# Substitutions in a minibinder against CcmA

The target is the cell shape determination protein CcmA.

Target sequence: MFSKRVKPPQNFGDIRAFLGEGTSFSGTLQFEGTVRLDGRFEGDISGGDLLIIGETATVRADIKVGSLVVGGRLEGNIVARKRVEILSTAQVSGSIKTSSLIVCDGAALNGSCEMRREEAKVVHLNQKRGDEAQGIGLR

Starting binder, 67 residues: GREIREKNGVRLEIEVEKLEDGKYYAYFKLERYGEVLNKIRATLDNEEEARQMVEDQIKSWEALAAQ

Folding the sequences together gives this model.
Amino acid sequence: MFSKRVKPPQNFGDIRAFLGEGTSFSGTLQFEGTVRLDGRFEGDISGGDLLIIGETATVRADIKVGSLVVGGRLEGNIVARKRVEILSTAQVSGSIKTSSLIVCDGAALNGSCEMRREEAKVVHLNQKRGDEAQGIGLR
Amino acid sequence: GREIREKNGVRLEIEVEKLEDGKYYAYFKLERYGEVLNKIRATLDNEEEARQMVEDQIKSWEALAAQ
């Protein structure tokens, strides 16, 4: 069987949790890189390339990240620029804005989803590009 | 205060500061062989949450440094 673009999540159990199971925090998190949460968190989470909400986690937060993988319970307003993946064990409610959404069999998703189309970068040598060179530094 | 832990190429930098409103600011930077794996800035409600978060990061650093 040839692959789809969807892969089962790997290595998420191998990433040490920033907030461990049984812990509870309220506040604001801003991060760069990858962060995994296995405990309880309430508040705001922003930044980063990848946020992982593990199976034991309960999160009530407004989230703005690059990509999000959810295996636990999540409630809030979610903005993920690239991708949201909701695993079979997850329970998600609230709103989601993202360019790519994957919902695995068994997941619970209640709320709204707005799919934003990624703006393509067009890199051509001359007039065919019209308005844009490389990157976003257009103006 | 500031605290740095380093072992086997894994470096954890920790800063904790009490804010004027009684909340706590915590900063964590985790590196492995010079590559930054993550940076985390947290605003927490009280000292106990900040202390617990620091303990969790030290545990994570120890586990990573032991590999």
């Amino acid at each position: 069987m040839f692959s789809k673009r969807v892969k089962p999540p790997q290595n998420f159990g191998d990433i040490r949790a920033f907030l461990g199971e049984g812990t509870s925090f309220s506040g604001t998190l801003q991060f760069e890189g990858t962060v995994r949460l296995d405990g309880r968190f309430e508040g705001d989470i922003s930044g980063g390339d990848l946020l992982i909400i593990g199976e034991t986690a309960t999160v009530r937060a407004d989230i703005k990240v690059g990509s999000l993988v959810v295996g636990g319970r999540l409630e809030g307003n979610i903005v993920a620029r690239k991708r949201v993946e909701i695993l079979s064990t997850a329970q998600v409610s609230g709103s989601i804005k993202t360019s790519s959404l994957i919902v695995c069999d068994g997941a619970a998703l209640n709320g709204s989803c707005e799919m934003r189309r990624e703006e393509a970068k067009v890199v051509h040598l001359n007039q065919k590009r019209g308005d844009e060179a490389q990157g976003i530094g257009l103006r | 205060g500031r605290e740095i832990r380093e072992k086997n190429g894994v470096r954890l930098e920790i800063e904790v500061e009490k804010l004027e409103d009684g909340k706590y600011y915590a900063y964590f930077k985790l590196e492995r062989y010079g590559e930054v794996l993550n940076k985390i800035r947290a605003t927490l409600d009280n000292e106990e949450e900040a202390r617990q978060m620091v303990e969790d990061q030290i545990k994570s650093w120890e586990a990573l440094a032991a590999q």

All structures and binding effects described here come from computation, and none was measured.

## Trial 1: D45E + E49V

With D45E + E49V, predicted affinity fell below that of the starting design. In a binder loop, E45 made a hydrogen bond to target S26, which D45 had only grazed. On the first helix, V49 still lay against target F25 but lost the glutamate's hydrogen bond to the S26 backbone, and binder Q52 left F25. Valine has no polar tip, which may have cost more than the new bond returned.

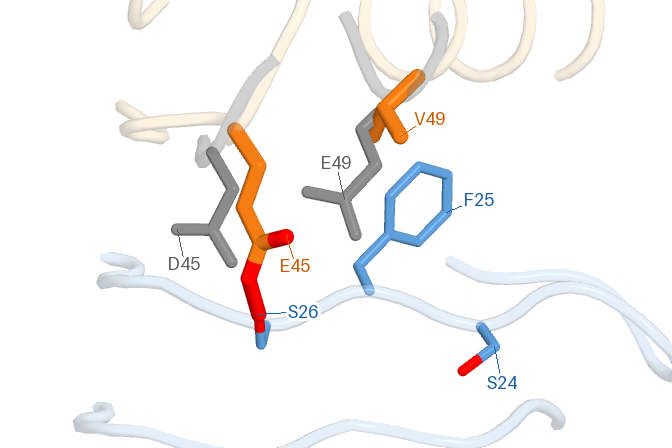
E49V and D45E near target S24, F25 and S26, with old side chains in gray, new ones in orange and target residues in blue. The close-ups each come from a single predicted structure, whose polar contacts are dashed; the text counts only contacts that most of the models share.

## Trial 2: L30F + N38D + T43I

The modelled effect of L30F + N38D + T43I was favorable for binding. On the binder's third strand, F30 reached target R16 and A17, where leucine had made no lasting contact. On the fourth, D38 kept the hydrogen bond to the target T34 backbone and added a salt bridge to R16, while I43 preserved the backbone pairing with target T28.

Binder D45 also gained a backbone bond with target S26, although binder F28, I40 and M53 left target F18. An aromatic ring and a negative charge both suit an arginine, a plausible source of the gain, but no substitution was tested alone. All three were carried forward.

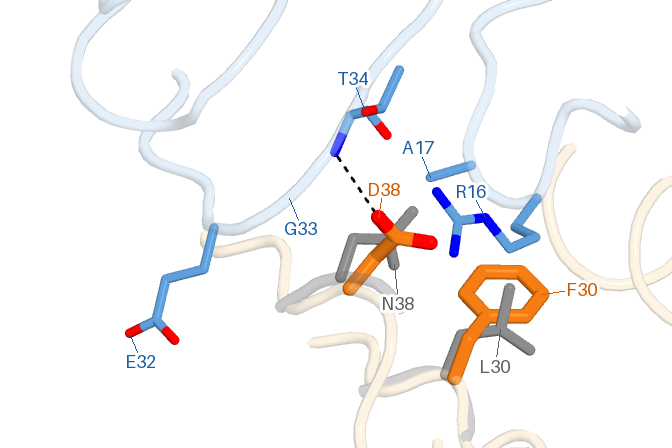
N38D and L30F with target R16, A17, E32, G33 and T34.

## Trial 3: I40M + Q52S

The thing to know about I40M + Q52S is that it left the predicted interaction about where it was. On the fourth strand, M40 kept isoleucine's contacts with target A17, L29 and V35 and added F31. The shorter S52 held on to target F25 but no longer reached T23. This hydrophobic patch seems to accept either side chain at 40, though a gain and a loss may have cancelled. The pair was not kept.

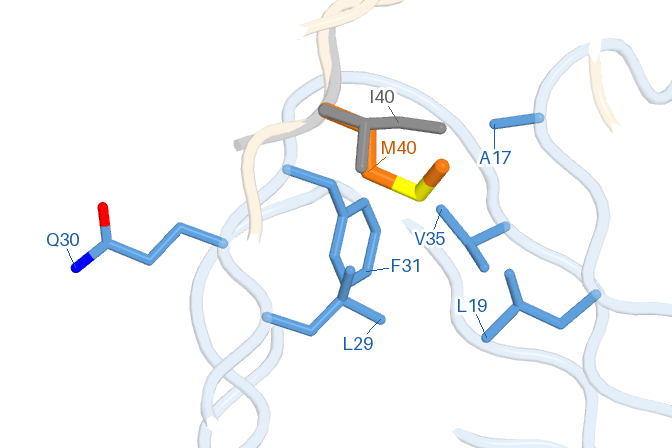
I40M among target A17, L19, L29, F31 and V35.

## Trial 4: L37I + I43A + Q57N

Put simply, L37I + I43A + Q57N made the binder stick far less tightly in the prediction. I37 lost leucine's contact with target R16, and N57 touched target F18 without reaching its backbone as glutamine had. A43 kept the backbone pairing with target T28. Binder F30 left target A17, and D38 lost its packing against R16 and its bond to target T34. Several binder residues returned to F18, which apparently did not make up for the loosening around R16.

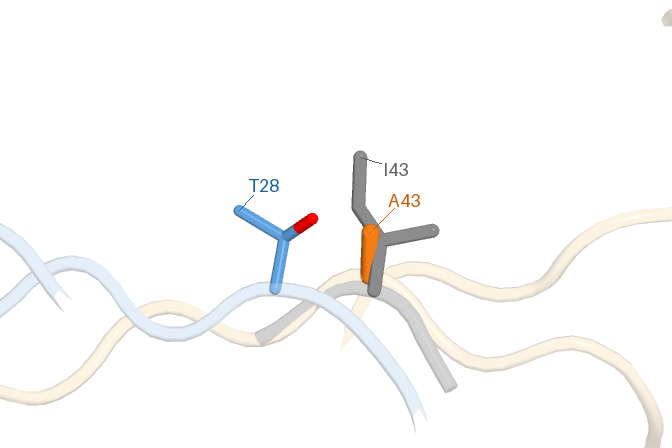
I43A beside target T28.

## Trial 5: A42K + Q57M

Predicted affinity with A42K + Q57M dropped far below that of the best design so far. The complex could not be modelled reliably, so there are no new contacts to read. Beforehand, A42 on the fourth strand had just brushed target T28 and L29, and Q57 on the helix had bonded to the target F18 backbone. A long, charged lysine might not fit where alanine sat, but this pair could not separate the two effects.

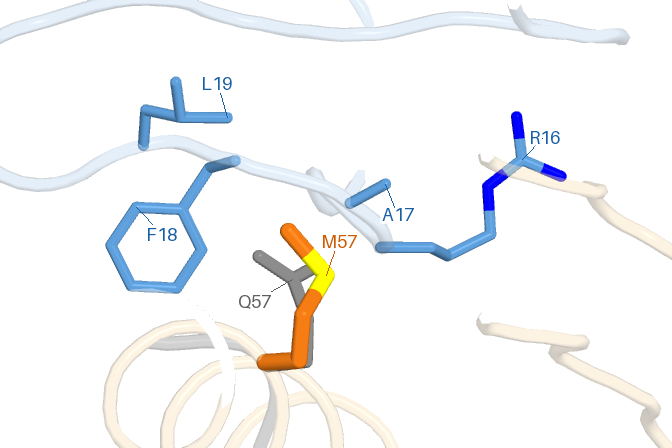
Q57M near target R16, A17, F18 and L19, with the variant superimposed on the earlier design's pose.

## Trial 6: R41H + L44T

For R41H + L44T, the computed effect on binding was unfavorable. Locally, little looked amiss: H41 kept the backbone bond with target Q30 and leaned against that residue, while T44 stayed on target F25 and bonded to the S26 backbone. Farther away, binder L37 and D38 stopped packing against target R16, and F30 left A17, as binder F28 and I40 returned to target F18. That shift resembled trial 4 and may explain the loss.

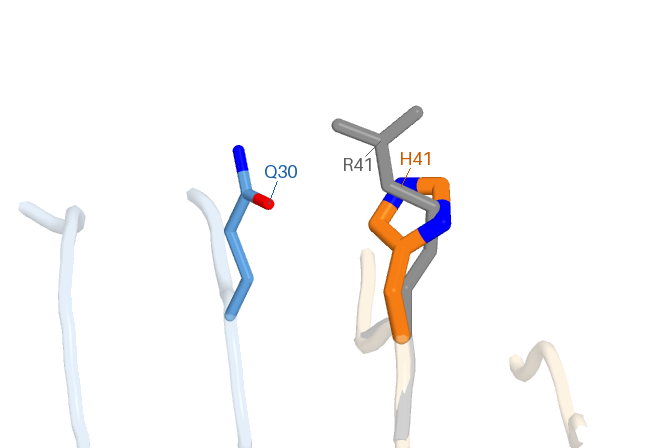
R41H beside target Q30.

## Trial 7: L37K + I43T + E49A

The main point about L37K + I43T + E49A is that it weakened the predicted interaction. K37 gave up target R16 for a backbone bond with T34, and T43 still paired with target T28. A49 lost its hold on both target F25 and S26, presumably being too short. Binder F30 again left target A17, and D38 lost its R16 packing and T34 bond. With both ends of the interface disturbed, no single cause stood out.

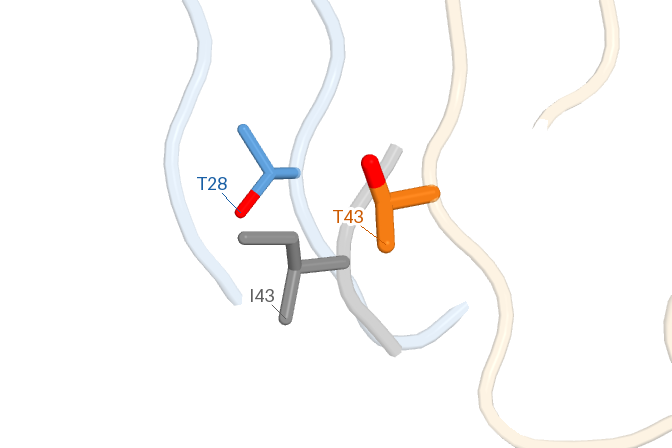
I43T next to target T28.

## Trial 8: D21S + E49Q

In short, D21S + E49Q was predicted to make the binder stick more tightly. Loop position 21 had no persistent contact with the target before or after. Q49 kept its contact with target F25 and its bond to the S26 backbone, and added a hydrogen bond to the S26 side chain. Binder D45 also bonded to that serine, while Q52 left target T23.

An amide can both donate and accept hydrogen bonds, so Q49 is the likelier contributor, although it was not isolated. Both substitutions were carried forward.

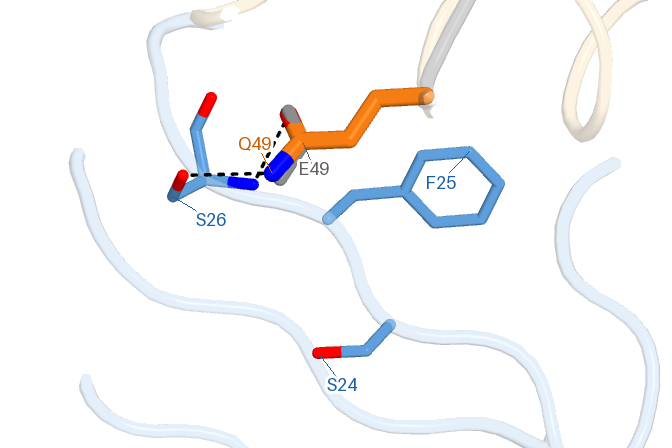
E49Q by target S24, F25 and S26, with the old binder superimposed on the new pose.

## Trial 9: K39V + M53V + D56Y

K39V + M53V + D56Y left modelled affinity greatly diminished against the best design so far. V39 maintained lysine's contacts with target E32, though without the complementary charge. On the helix, V53 touched target F18 instead of L19 and F25, and Y56 lay across F18, L19 and G20 but lost aspartate's bond to the G20 backbone. Binder L37 and L64 also left target R16. Shortening the methionine and enlarging its neighbor may have changed how the helix sat.

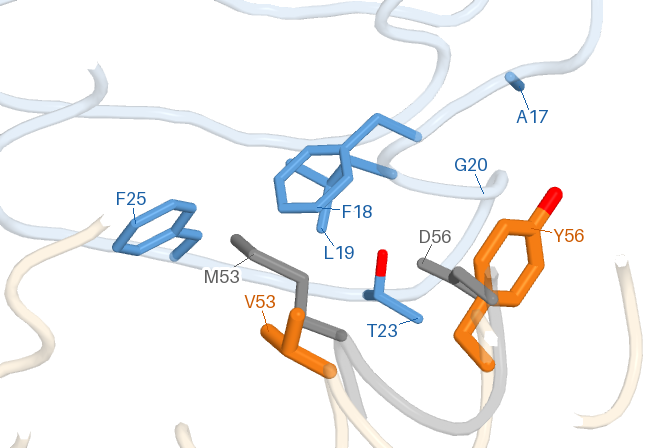
D56Y and M53V facing target F18, L19, G20, T23 and F25.

## Trial 10: L37R + K39F + Q52A

The effect of L37R + K39F + Q52A on binding was computed to be unfavorable. R37 contacted target I15 rather than R16, F39 retained the contacts with target E32, and A52 still touched target F25. Charge offers a possible reason, since the binder gained a positive group near R16 and lost one beside E32. The contacts alone did not settle it.

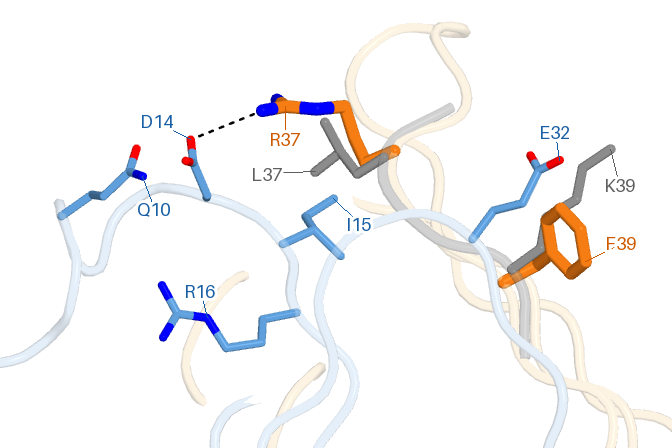
K39F and L37R with target I15, R16 and E32.

## Trial 11: Y24W + D56E

What matters about Y24W + D56E is that the predicted interaction hardly changed. Position 24, on the binder's third strand, made no regular target contact with either ring. E56 kept the hydrogen bond to the target G20 backbone while trading F18 and L19 for T23. Preserving that bond may matter more than the exact side-chain length. The pair was not adopted.

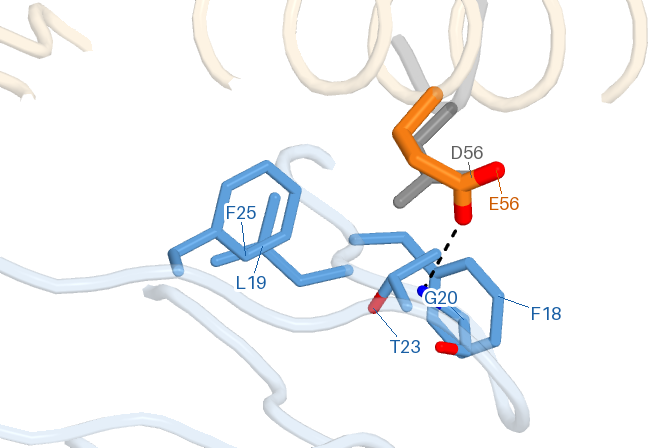
D56E near target F18, L19, G20 and T23.

## Trial 12: D38S + S60L

Simply put, D38S + S60L was expected to make the binder hold less tightly. S38 lost the salt bridge and packing with target R16, along with the bond to the T34 backbone. On the helix, L60 settled against target R16, A17 and F18, closer contact than serine had managed, while binder L64 left R16. The added hydrophobic contact apparently could not replace the aspartate, supporting a role for negative charge at 38.

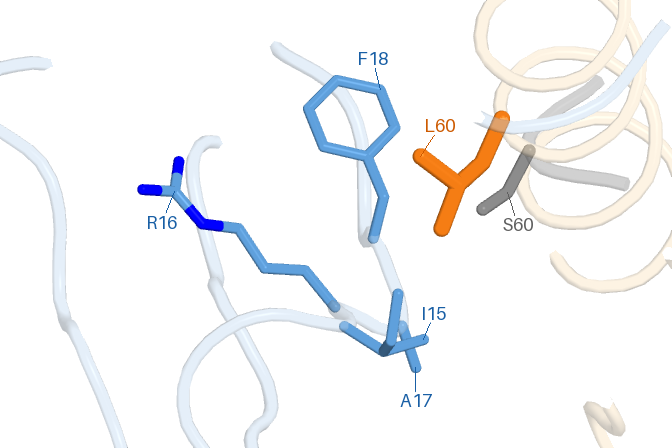
S60L against target I15, R16, A17 and F18.

## Trial 13: Y24W + Q57M

With Y24W + Q57M, predicted affinity improved over the best design so far. W24 again had no lasting target contact. M57 exchanged glutamine's bond to the target F18 backbone for packing against A17, F18 and L19, a nonpolar stretch that suits a flexible methionine. Binder S60 now bonded to the F18 backbone and touched A17. Binder F30, L37 and L64 stopped packing against target R16, though L37 gained a backbone hydrogen bond to it.

M57 probably drove the gain, since W24 had been part of a neutral pair in trial 11. This also casts suspicion on A42K in trial 5, although the background differed. Both substitutions were carried forward.

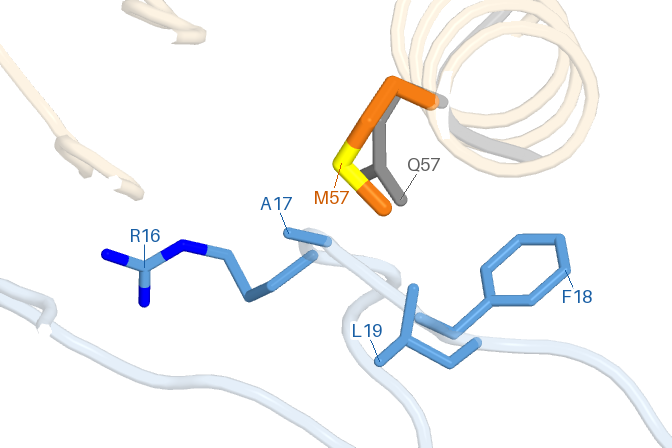
Q57M alongside target R16, A17, F18 and L19.

## Trial 14: I40N + Q67S

I40N + Q67S had an unfavorable effect on modelled binding. N40 touched target F31 but lost isoleucine's contact with V35, and binder L37 swapped its hydrogen bond to target R16 for packing. At the binder's C-terminus, S67 gave up only a glancing contact with target G13 to I15. The likelier problem was a polar amide in the hydrophobic patch that had tolerated methionine.

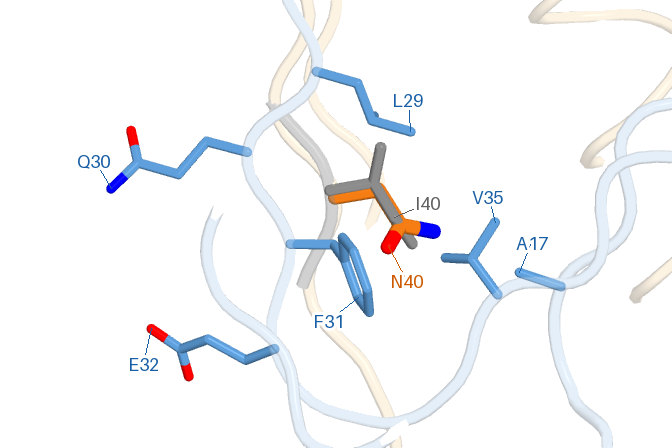
I40N among target A17, L29, F31 and V35.

## Trial 15: D45S + A63W

The thing to note about D45S + A63W is that it left the computed interaction essentially alone. S45 kept the backbone pairing and side-chain hydrogen bonding with target S26, suggesting that this position does not need a charge. On the helix, W63 lost alanine's contact with target I15 and only skimmed F18, so its bulk seemed to add little. Neither was kept.

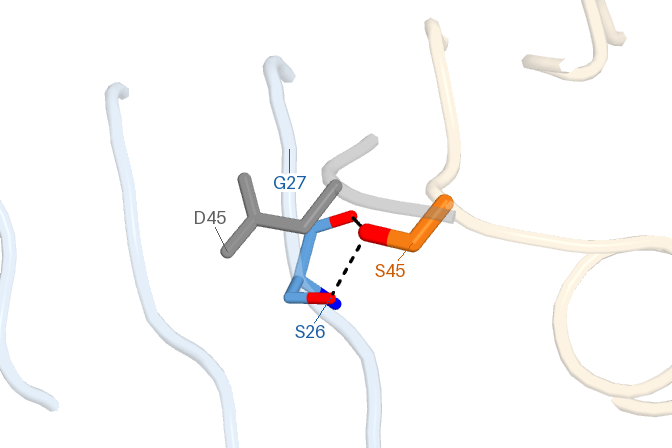
D45S beside target S26 and G27.

## Trial 16: R41K + Q49L + A63Y

Put plainly, R41K + Q49L + A63Y made the binder stick much less tightly in the model. K41 preserved the backbone bond with target Q30, and Y63 still touched target I15. L49 stayed against target F25 but could not hydrogen-bond to S26. Binder D45 lost its backbone pairing with S26 too, and K59 left target F18. As in trials 1 and 7, a nonpolar residue at 49 accompanied a loss, though always alongside other substitutions.

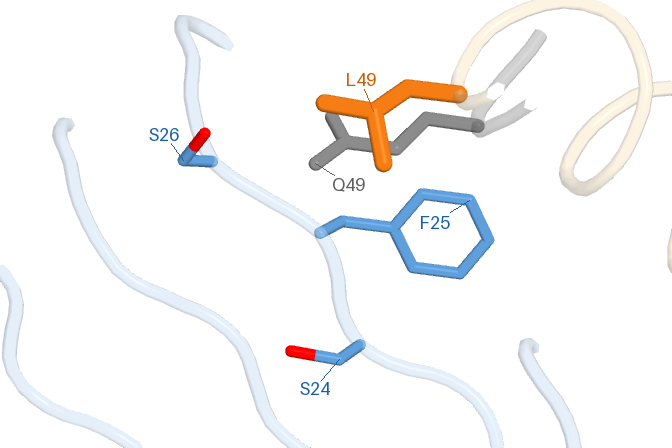
Q49L near target S24, F25 and S26.

## Trial 17: K7E + D56Q

With K7E + D56Q, predicted affinity stayed about level with the best design so far. Position 7, on the binder's first strand, did not engage the target with either charge. Q56 kept the contact with target L19 and the bond to the G20 backbone, and also reached T23. Together with trial 11, this suggests that hydrogen bonding matters more than charge at 56. The pair was not kept.

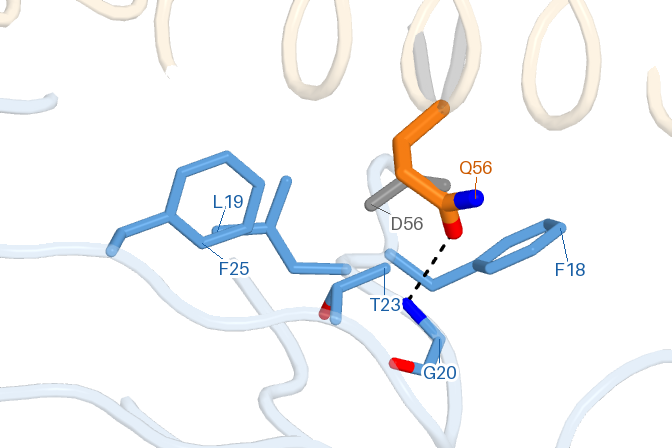
D56Q with target F18, L19, G20 and T23.

## What the predictions favor against CcmA

The best design overall came from trial 13. It carried D21S + Y24W + L30F + N38D + T43I + E49Q + Q57M and was predicted to bind far better than the start, with a confidently modelled interface.

Final binder: GREIREKNGVRLEIEVEKLESGKWYAYFKFERYGEVLDKIRAILDNEEQARQMVEDMIKSWEALAAQ

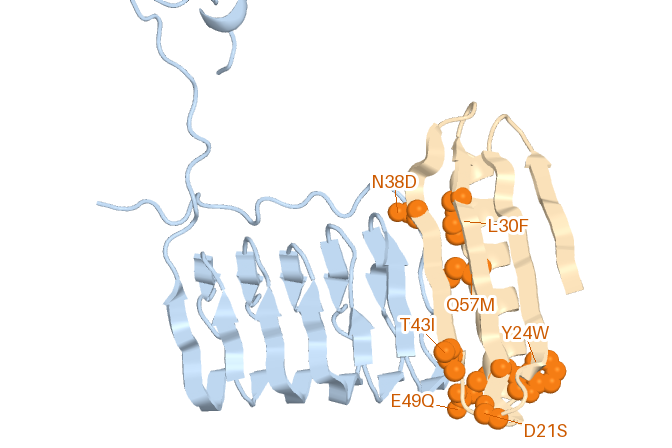
The whole final complex, with the target in pale blue, the binder in pale orange and side chains that differ from the start as orange spheres.

The predictions favor a binder that pairs with the target's strand, using the backbone of binder positions 39, 41, 43 and 45 against target E32, Q30, T28 and S26. Polar side chains support each end: aspartate at 38 for target R16 and T34, and glutamine at 49 with aspartate or serine at 45 for target S26.

Hydrophobic contacts fill in the rest. The favored binder residues are phenylalanine at 30 against target A17, isoleucine or methionine at 40 against V35, leucine at 44 against F25, methionine at 53 against L19 and F25, and methionine at 57 along A17 to L19. Binder position 56 suits aspartate, glutamate or glutamine, each able to bond to the target G20 backbone, and serine at 60 can do the same for F18.

The predictions argue against a nonpolar residue at binder position 49, a polar one at 40, lysine at 42, replacing leucine 37, removing the charge at 38, or combining a short residue at 53 with a bulky one at 56. Each of these came with other substitutions, so the individual preferences remain inferences.